# Pairing a Minibinder with a Bacterial Oxidoreductase

An exposed β-strand flanked by helices poses a double chemical problem. Its backbone needs hydrogen-bond partners, while the nonpolar side chains around it need a complementary surface to shield them from water. Here a 66-residue minibinder meets such a site on a bacterial oxidoreductase.

Target sequence: MLPILGSGSSVILLSSLAAHASVGTLAAYAATKGAIDTLVKHFAAQLGPRGIRVNAVAPGVVDTDMSSFVKTDAGQKAAVNMQALQRVARPEDIGPVIAFLASDEARWITGDSVRVDGGSKL

Starting binder: QMTSRIRRIGKFLFGSIQLGDFVFRMIIKPDGPDGDDDDDDDDIELFRELIDAIADLIEEIIDALQ

Co-folded model of the target and the binder:
């Protein structure tokens, strides 16, 4: 019935570290990100027969143009204190993972939520 | 109030759902066959259906936690 979005299409949802750890976010926000991780499994199962892959990327703290607390010394230290990798991520640390999941090289990856959070809250 | 939008940037469709201060994002790379632009409308429609389903679920979760 929907053959047009066919084999090789890839859907990537944005989840969060908040789905995996209590990190000072509102519980409602964290719950919605947990739901995203669950939906990924269901969408992947339903759309897999059509050759459509569905995955999530769950970033941790990322220093973006819109970040304010993260740019402060306190924000930097708080992020690094909970991470294995000892710097705050930038968007260019996340984008290539999304591009990989979208590519044919990830053709056997579906239904998964990939943490891209520098080893936060292990 | 919840709003959603879809934008195309190159080969990618970007969707977002805004609920107050929260923004939820998703990306799709359609396997656009053969360079035919007719497939773009069907890709957008499927993506919109996914966005609407996600938006409905998020709204139900928020309501349940109040």
């Amino acid at each position: 019935m929907l053959p047009i979005l066919g084999s090789g299409s890839s859907v990537i949802l944005l989840s969060s570290l908040a789905a995996h750890a209590s990190v000072g976010t509102l519980a409602a926000y964290a719950a919605t990100k947990g739901a995203i991780d669950t939906l990924v499994k269901h969408f992947a199962a339903q759309l897999g027969p059509r050759g459509i892959r569905v995955n999530a990327v769950a970033p941790g703290v990322v220093d973006t143009d819109m970040s304010s607390f993260v740019k402060t010394d306190a924000g930097q230290k708080a992020a690094v204190n909970m991470q294995a990798l000892q710097r705050v991520a930038r968007p260019e640390d996340i984008g290539p993972v999304i591009a990989f999941l979208a590519s044919d090289e990830a053709r056997w990856i579906t239904g998964d939520s990939v943490r891209v959070d520098g080893g936060s809250k292990l | 109030q919840m709003t959603s939008r879809i934008r195309r940037i190159g080969k990618f469709l970007f969707g977002s759902i805004q609920l107050g201060d929260f923004v939820f994002r998703m990306i799709i790379k359609p396997d656009g066959p053969d360079g035919d632009d007719d497939d773009d409308d069907d890709d957008i429609e499927l993506f919109r259906e996914l966005i609407d389903a996600i938006a409905d679920l998020i709204e139900e979760i928020i309501d349940a936690l109040q």

All structures and binding outcomes here are computed, and none has been tested by experiment. Each step mutates the parent sequence, meaning the best binder so far. At the outset, the binder's third strand pairs with target residues S10 to L14, and its helix lies across the target's helices.

## The third strand and its surroundings

Step 1 is I27→L, which our computational screen predicts to weaken binding greatly. In the parent, I27 forms a backbone hydrogen bond with target I12 and packs against target I98, whereas the variant has no reliable docked structure. Isoleucine's β-branching suits a strand, but leucine can make the same backbone bond, so the contacts do not explain so large a loss.

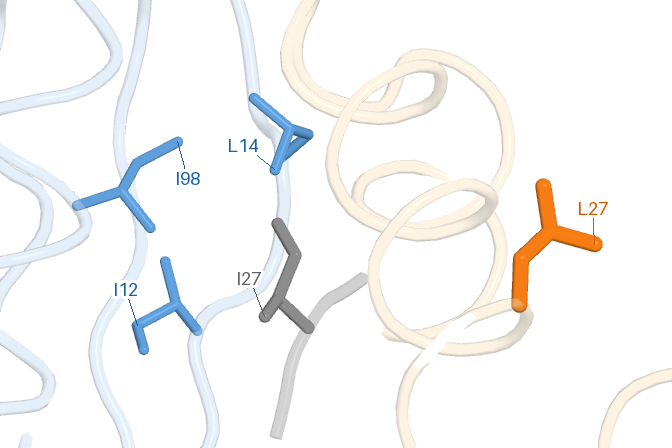
I27→L is overlaid on the parent's pose near target I12, L14 and I98, with the old side chain gray, the new one orange and target residues blue. Each close-up shows one of several predicted models, with close polar atoms joined by dashes; the text goes by what most predictions agree on, which may be fewer bonds.

In step 2, F24→W makes the predicted interaction much weaker than the parent's. The phenyl ring on the third strand rests against target Y29, T32 and K33, and with tryptophan no dependable complex emerges. The larger indole may not fit against this helix.

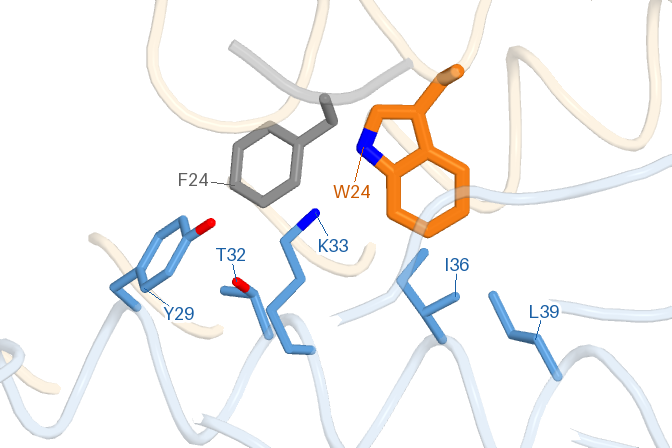
F24→W is overlaid on the parent's pose beside target Y29, T32, K33, I36 and L39.

Once P30→S is introduced in step 3, the binder is predicted to be neither tighter nor weaker. Proline, in the loop after the strand, grazes target L5 and S9, and serine grazes only S9. Elsewhere, small packing gains are set against losses, and binder D31 gives up its backbone bond to target S9 while nearing the like-charged target D104. The parent keeps proline.

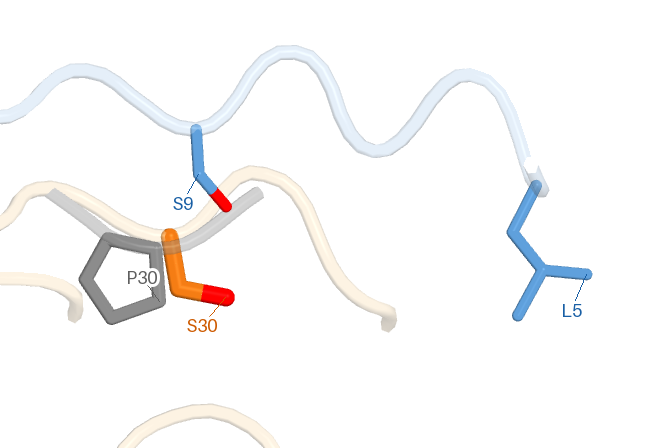
P30→S is shown with target L5 and S9.

Binding-wise, the D43→N variant of step 4 is predicted to be essentially unchanged, and it is not adopted. This helix residue trades a glancing contact with target I4 for one with L5. With so little contact, its charge appears to matter little in this parent.

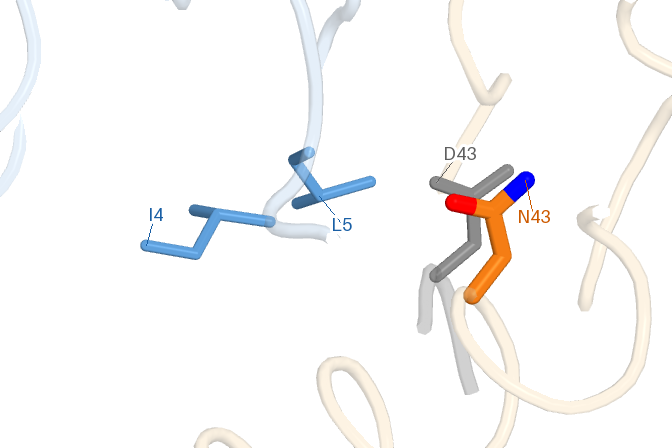
D43→N is shown with target I4 and L5.

Step 5, I28→A, is predicted to weaken binding sharply. I28 packs against target V11 across the paired strands, and the alanine variant cannot be placed with confidence. A methyl group probably covers too little of the valine, and alanine also favors strands less.

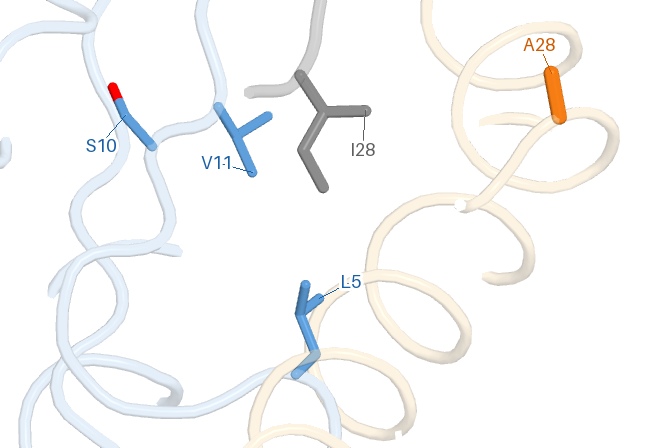
I28→A is overlaid on the parent's pose near target L5, S10 and V11.

## Contacts along the strand, loop and helix

Step 6 combines K29→L, D43→L and I61→K, making the modelled interaction far weaker than the parent's. K29 had bonded to the backbone of target S10 and packed against A102, while on the binder's helix D43 brushed target I4 and I61 brushed target A31, T32 and A35. No reliable complex remains. A charge beside those small helical residues could be costly, but no mutation can be singled out.

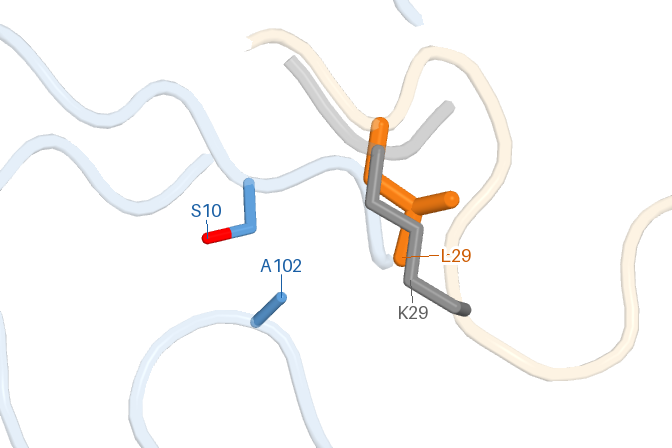
K29→L is shown with target S10 and A102.

With D31→S in step 7, the binder is expected to hold about as tightly as before. Aspartate lies against the target's S7–S9 loop and bonds through its backbone to S9. Serine keeps that bond, packs on target G6 and G8, and adds a hydrogen bond to the S7 backbone, while binder F24 reaches target I36. Either small polar residue seems to suit this loop, and D31 stays.

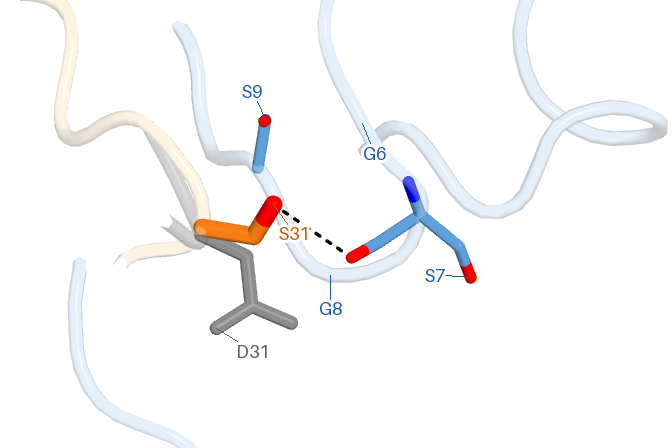
D31→S is shown with target G6, S7, G8 and S9.

In step 8, the variant carrying D39→F, D42→W and I62→S has impaired predicted binding. Within the binder's helix, D39 grazed target I4, D42 packed against it, and I62 covered target T32. The variant has no trustworthy pose. Crowding by the new rings and lost packing at T32 are both plausible causes.

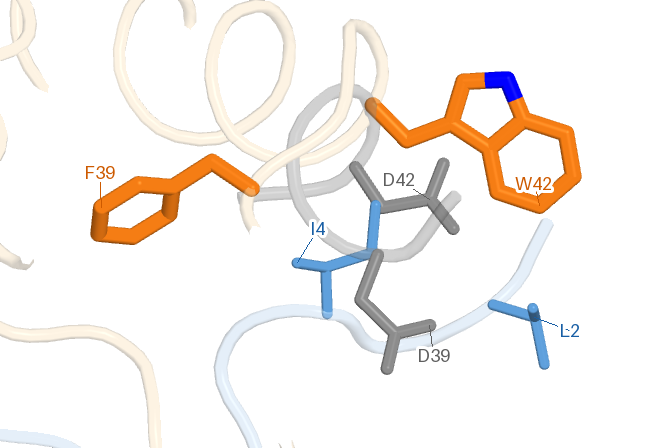
D42→W and D39→F are shown with target L2 and I4.

The screen predicts that F24→Q, step 9, weakens binding severely. The ring that lay on target Y29, T32 and K33 becomes a flexible polar amide, and confident docking is lost. Together with the tryptophan result, this suggests that the site needs both the size and the nonpolar face of phenylalanine.

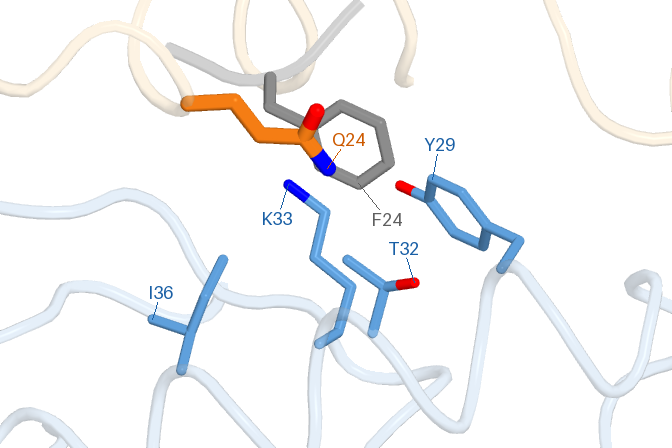
F24→Q is shown with target Y29, T32, K33 and I36.

## Where the strand meets the loop

In step 10, P30→M makes the predicted interaction stronger, and the variant becomes the parent sequence. Methionine only skims target S9, where proline skimmed L5 and S9, and binder F12 loses contact with target A102. These contacts do not account for the gain. Nor is removing proline sufficient, since serine brought no benefit.

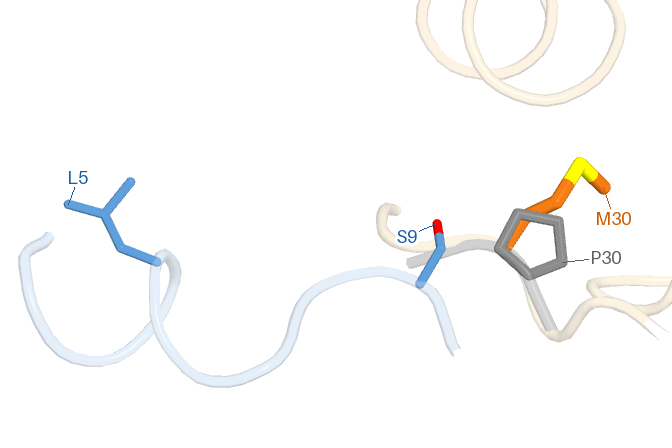
P30→M is shown with target L5 and S9.

Once K29→E, L50→S and I62→L are introduced in step 11, the binder is predicted to be much weaker. In the parent, K29 contacts target S10 and A102, helix residue L50 packs on target V11 and F43, and I62 meets target T32. The variant yields no credible complex. Serine would leave a hydrophobic patch poorly covered, although the other mutations may contribute.

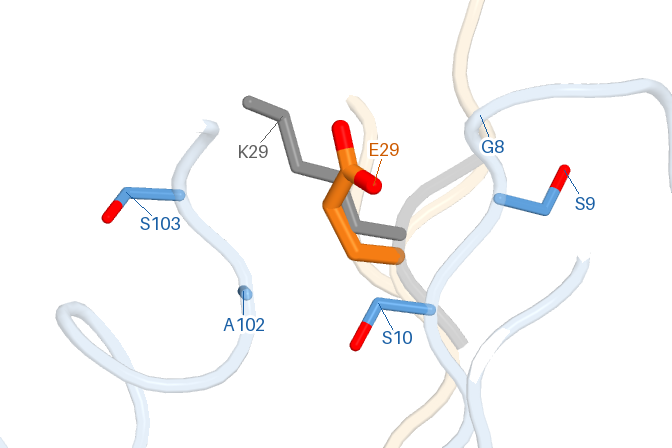
K29→E is shown with target G8, S9, S10, A102 and S103.

Step 12 joins I27→L, K29→F and D31→Y, and predicted binding is badly impaired. The original residues bond through their backbones to target I12, S10 and S9, respectively, but the variant cannot be docked reliably. Two aromatic rings may be too bulky for this end of the strand pair, though their effects are not separated.

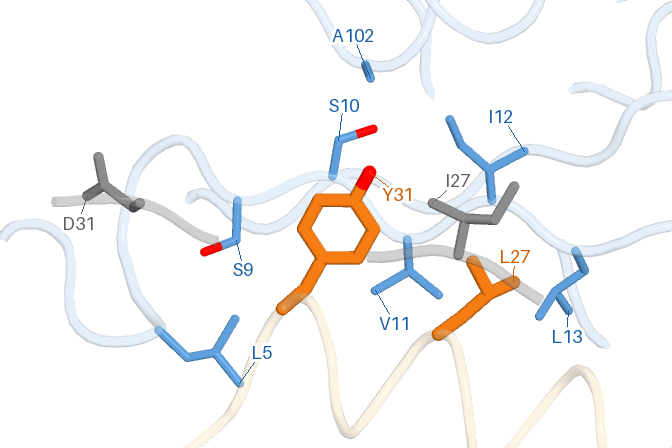
I27→L and D31→Y are shown with target L5, S9 to L13 and A102.

Step 13 applies I27→L alone, and the screen predicts greatly strengthened binding. This variant becomes the parent. Leucine retains the backbone bond to target I12 and packs against that residue instead of I98, plausibly tightening the strand pair. The only sequence difference from the step 1 variant is M30, so the value of leucine appears to depend on its background, for reasons the contacts leave open. The loss in step 12 now points toward the aromatic substitutions.

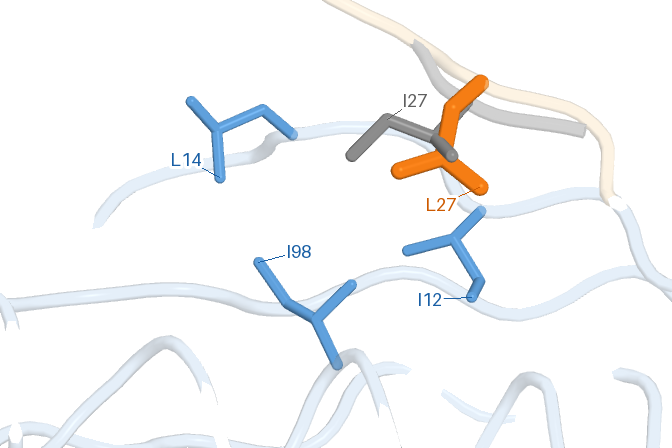
I27→L is shown with target I12, L14 and I98.

## The helix and the adjoining sheet

In step 14, D43→N makes the predicted interaction weaker than the parent's, so aspartate stays. D43 now hydrogen-bonds to target S9, whereas asparagine makes no lasting contact, and binder F24 also loses its packing on target Y29. A carboxylate is a stronger acceptor than an amide, which may explain why a mutation that was neutral in step 4 matters once this bond exists.

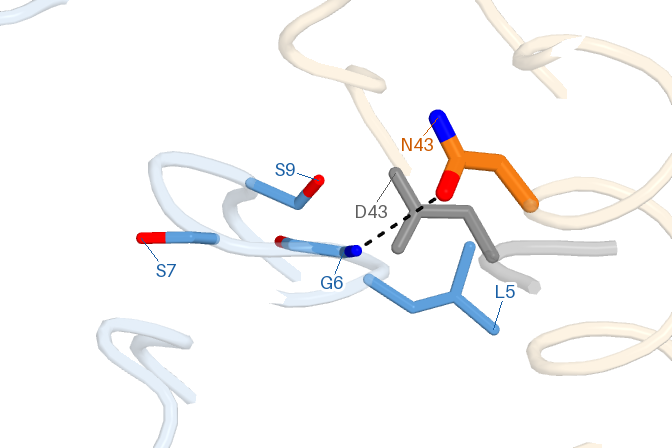
D43→N is shown with target L5, G6, S7 and S9.

With D37→Y, D43→R and L50→K in step 15, the binder is expected to be far weaker. Loop residue D37 had no stable target contact, D43 bonded to target S9, and L50 packed among target V11, F43 and L47. No convincing pose survives. Losing the acceptor and placing a charge in a hydrophobic cluster could each contribute.

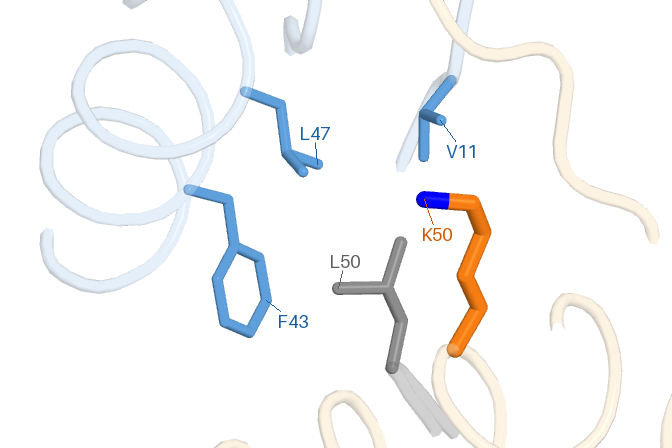
L50→K is overlaid on the parent's pose beside target V11, F43 and L47.

Step 16 brings F12→W, R25→E and I54→M, and this variant has improved predicted binding and is kept. On the second strand, W12 reaches target I98 and A102, where F12 had no steady contact. E25 preserves arginine's backbone bond and packing with target L14. On the helix, M54 contacts target I36 and L39 in place of L13 and F43.

Meanwhile, binder A53 meets target F43, binder M26 gains target V11, and binder L27 loses its packing on target I12. Broader hydrophobic coverage is a reasonable explanation for the gain, but the credit belongs to the set.

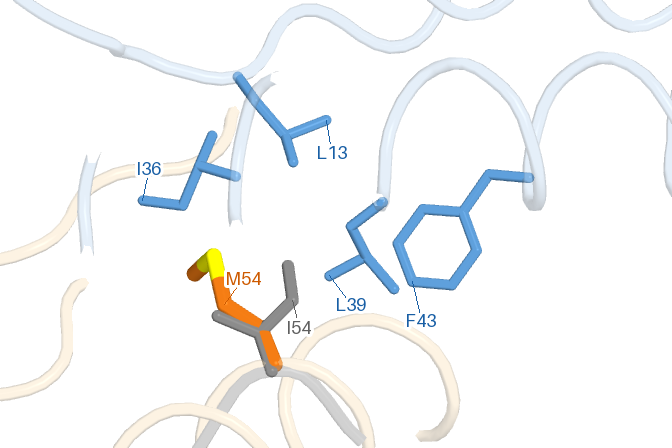
I54→M is shown with target L13, I36, L39 and F43.

## The assembled interface

The best design carries F12→W, R25→E, I27→L, P30→M and I54→M. Its interface is modelled with confidence, and it is predicted to bind far better than the starting binder.

Final binder: QMTSRIRRIGKWLFGSIQLGDFVFEMLIKMDGPDGDDDDDDDDIELFRELIDAMADLIEEIIDALQ

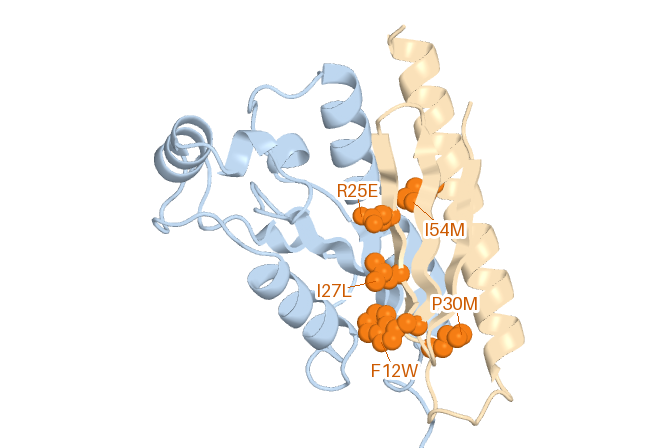
The final complex shows the target in pale blue, the binder in pale orange and the side chains that differ from the start as orange spheres.

The predictions favor a strand whose residues 25, 27 and 29 pair with the backbone of target L14, I12 and S10. Its side chains should include phenylalanine at 24 against the target helix, a substantial hydrophobe at 28 over target V11, and leucine at 27 when methionine occupies 30. Near target S9, they favor aspartate at 43 and accept aspartate or serine at 31.

Around this core, the best model uses nonpolar residues: W12 on target I98 and A102, L50 on V11, F43 and L47, and M54 on I36 and L39. These assignments are less certain because they were tested only in combination. The predictions argue against enlarging position 24, making it polar or trimming position 28. More tentatively, they disfavor polar residues at 50 and replacing K29, since every combination containing either change fared poorly.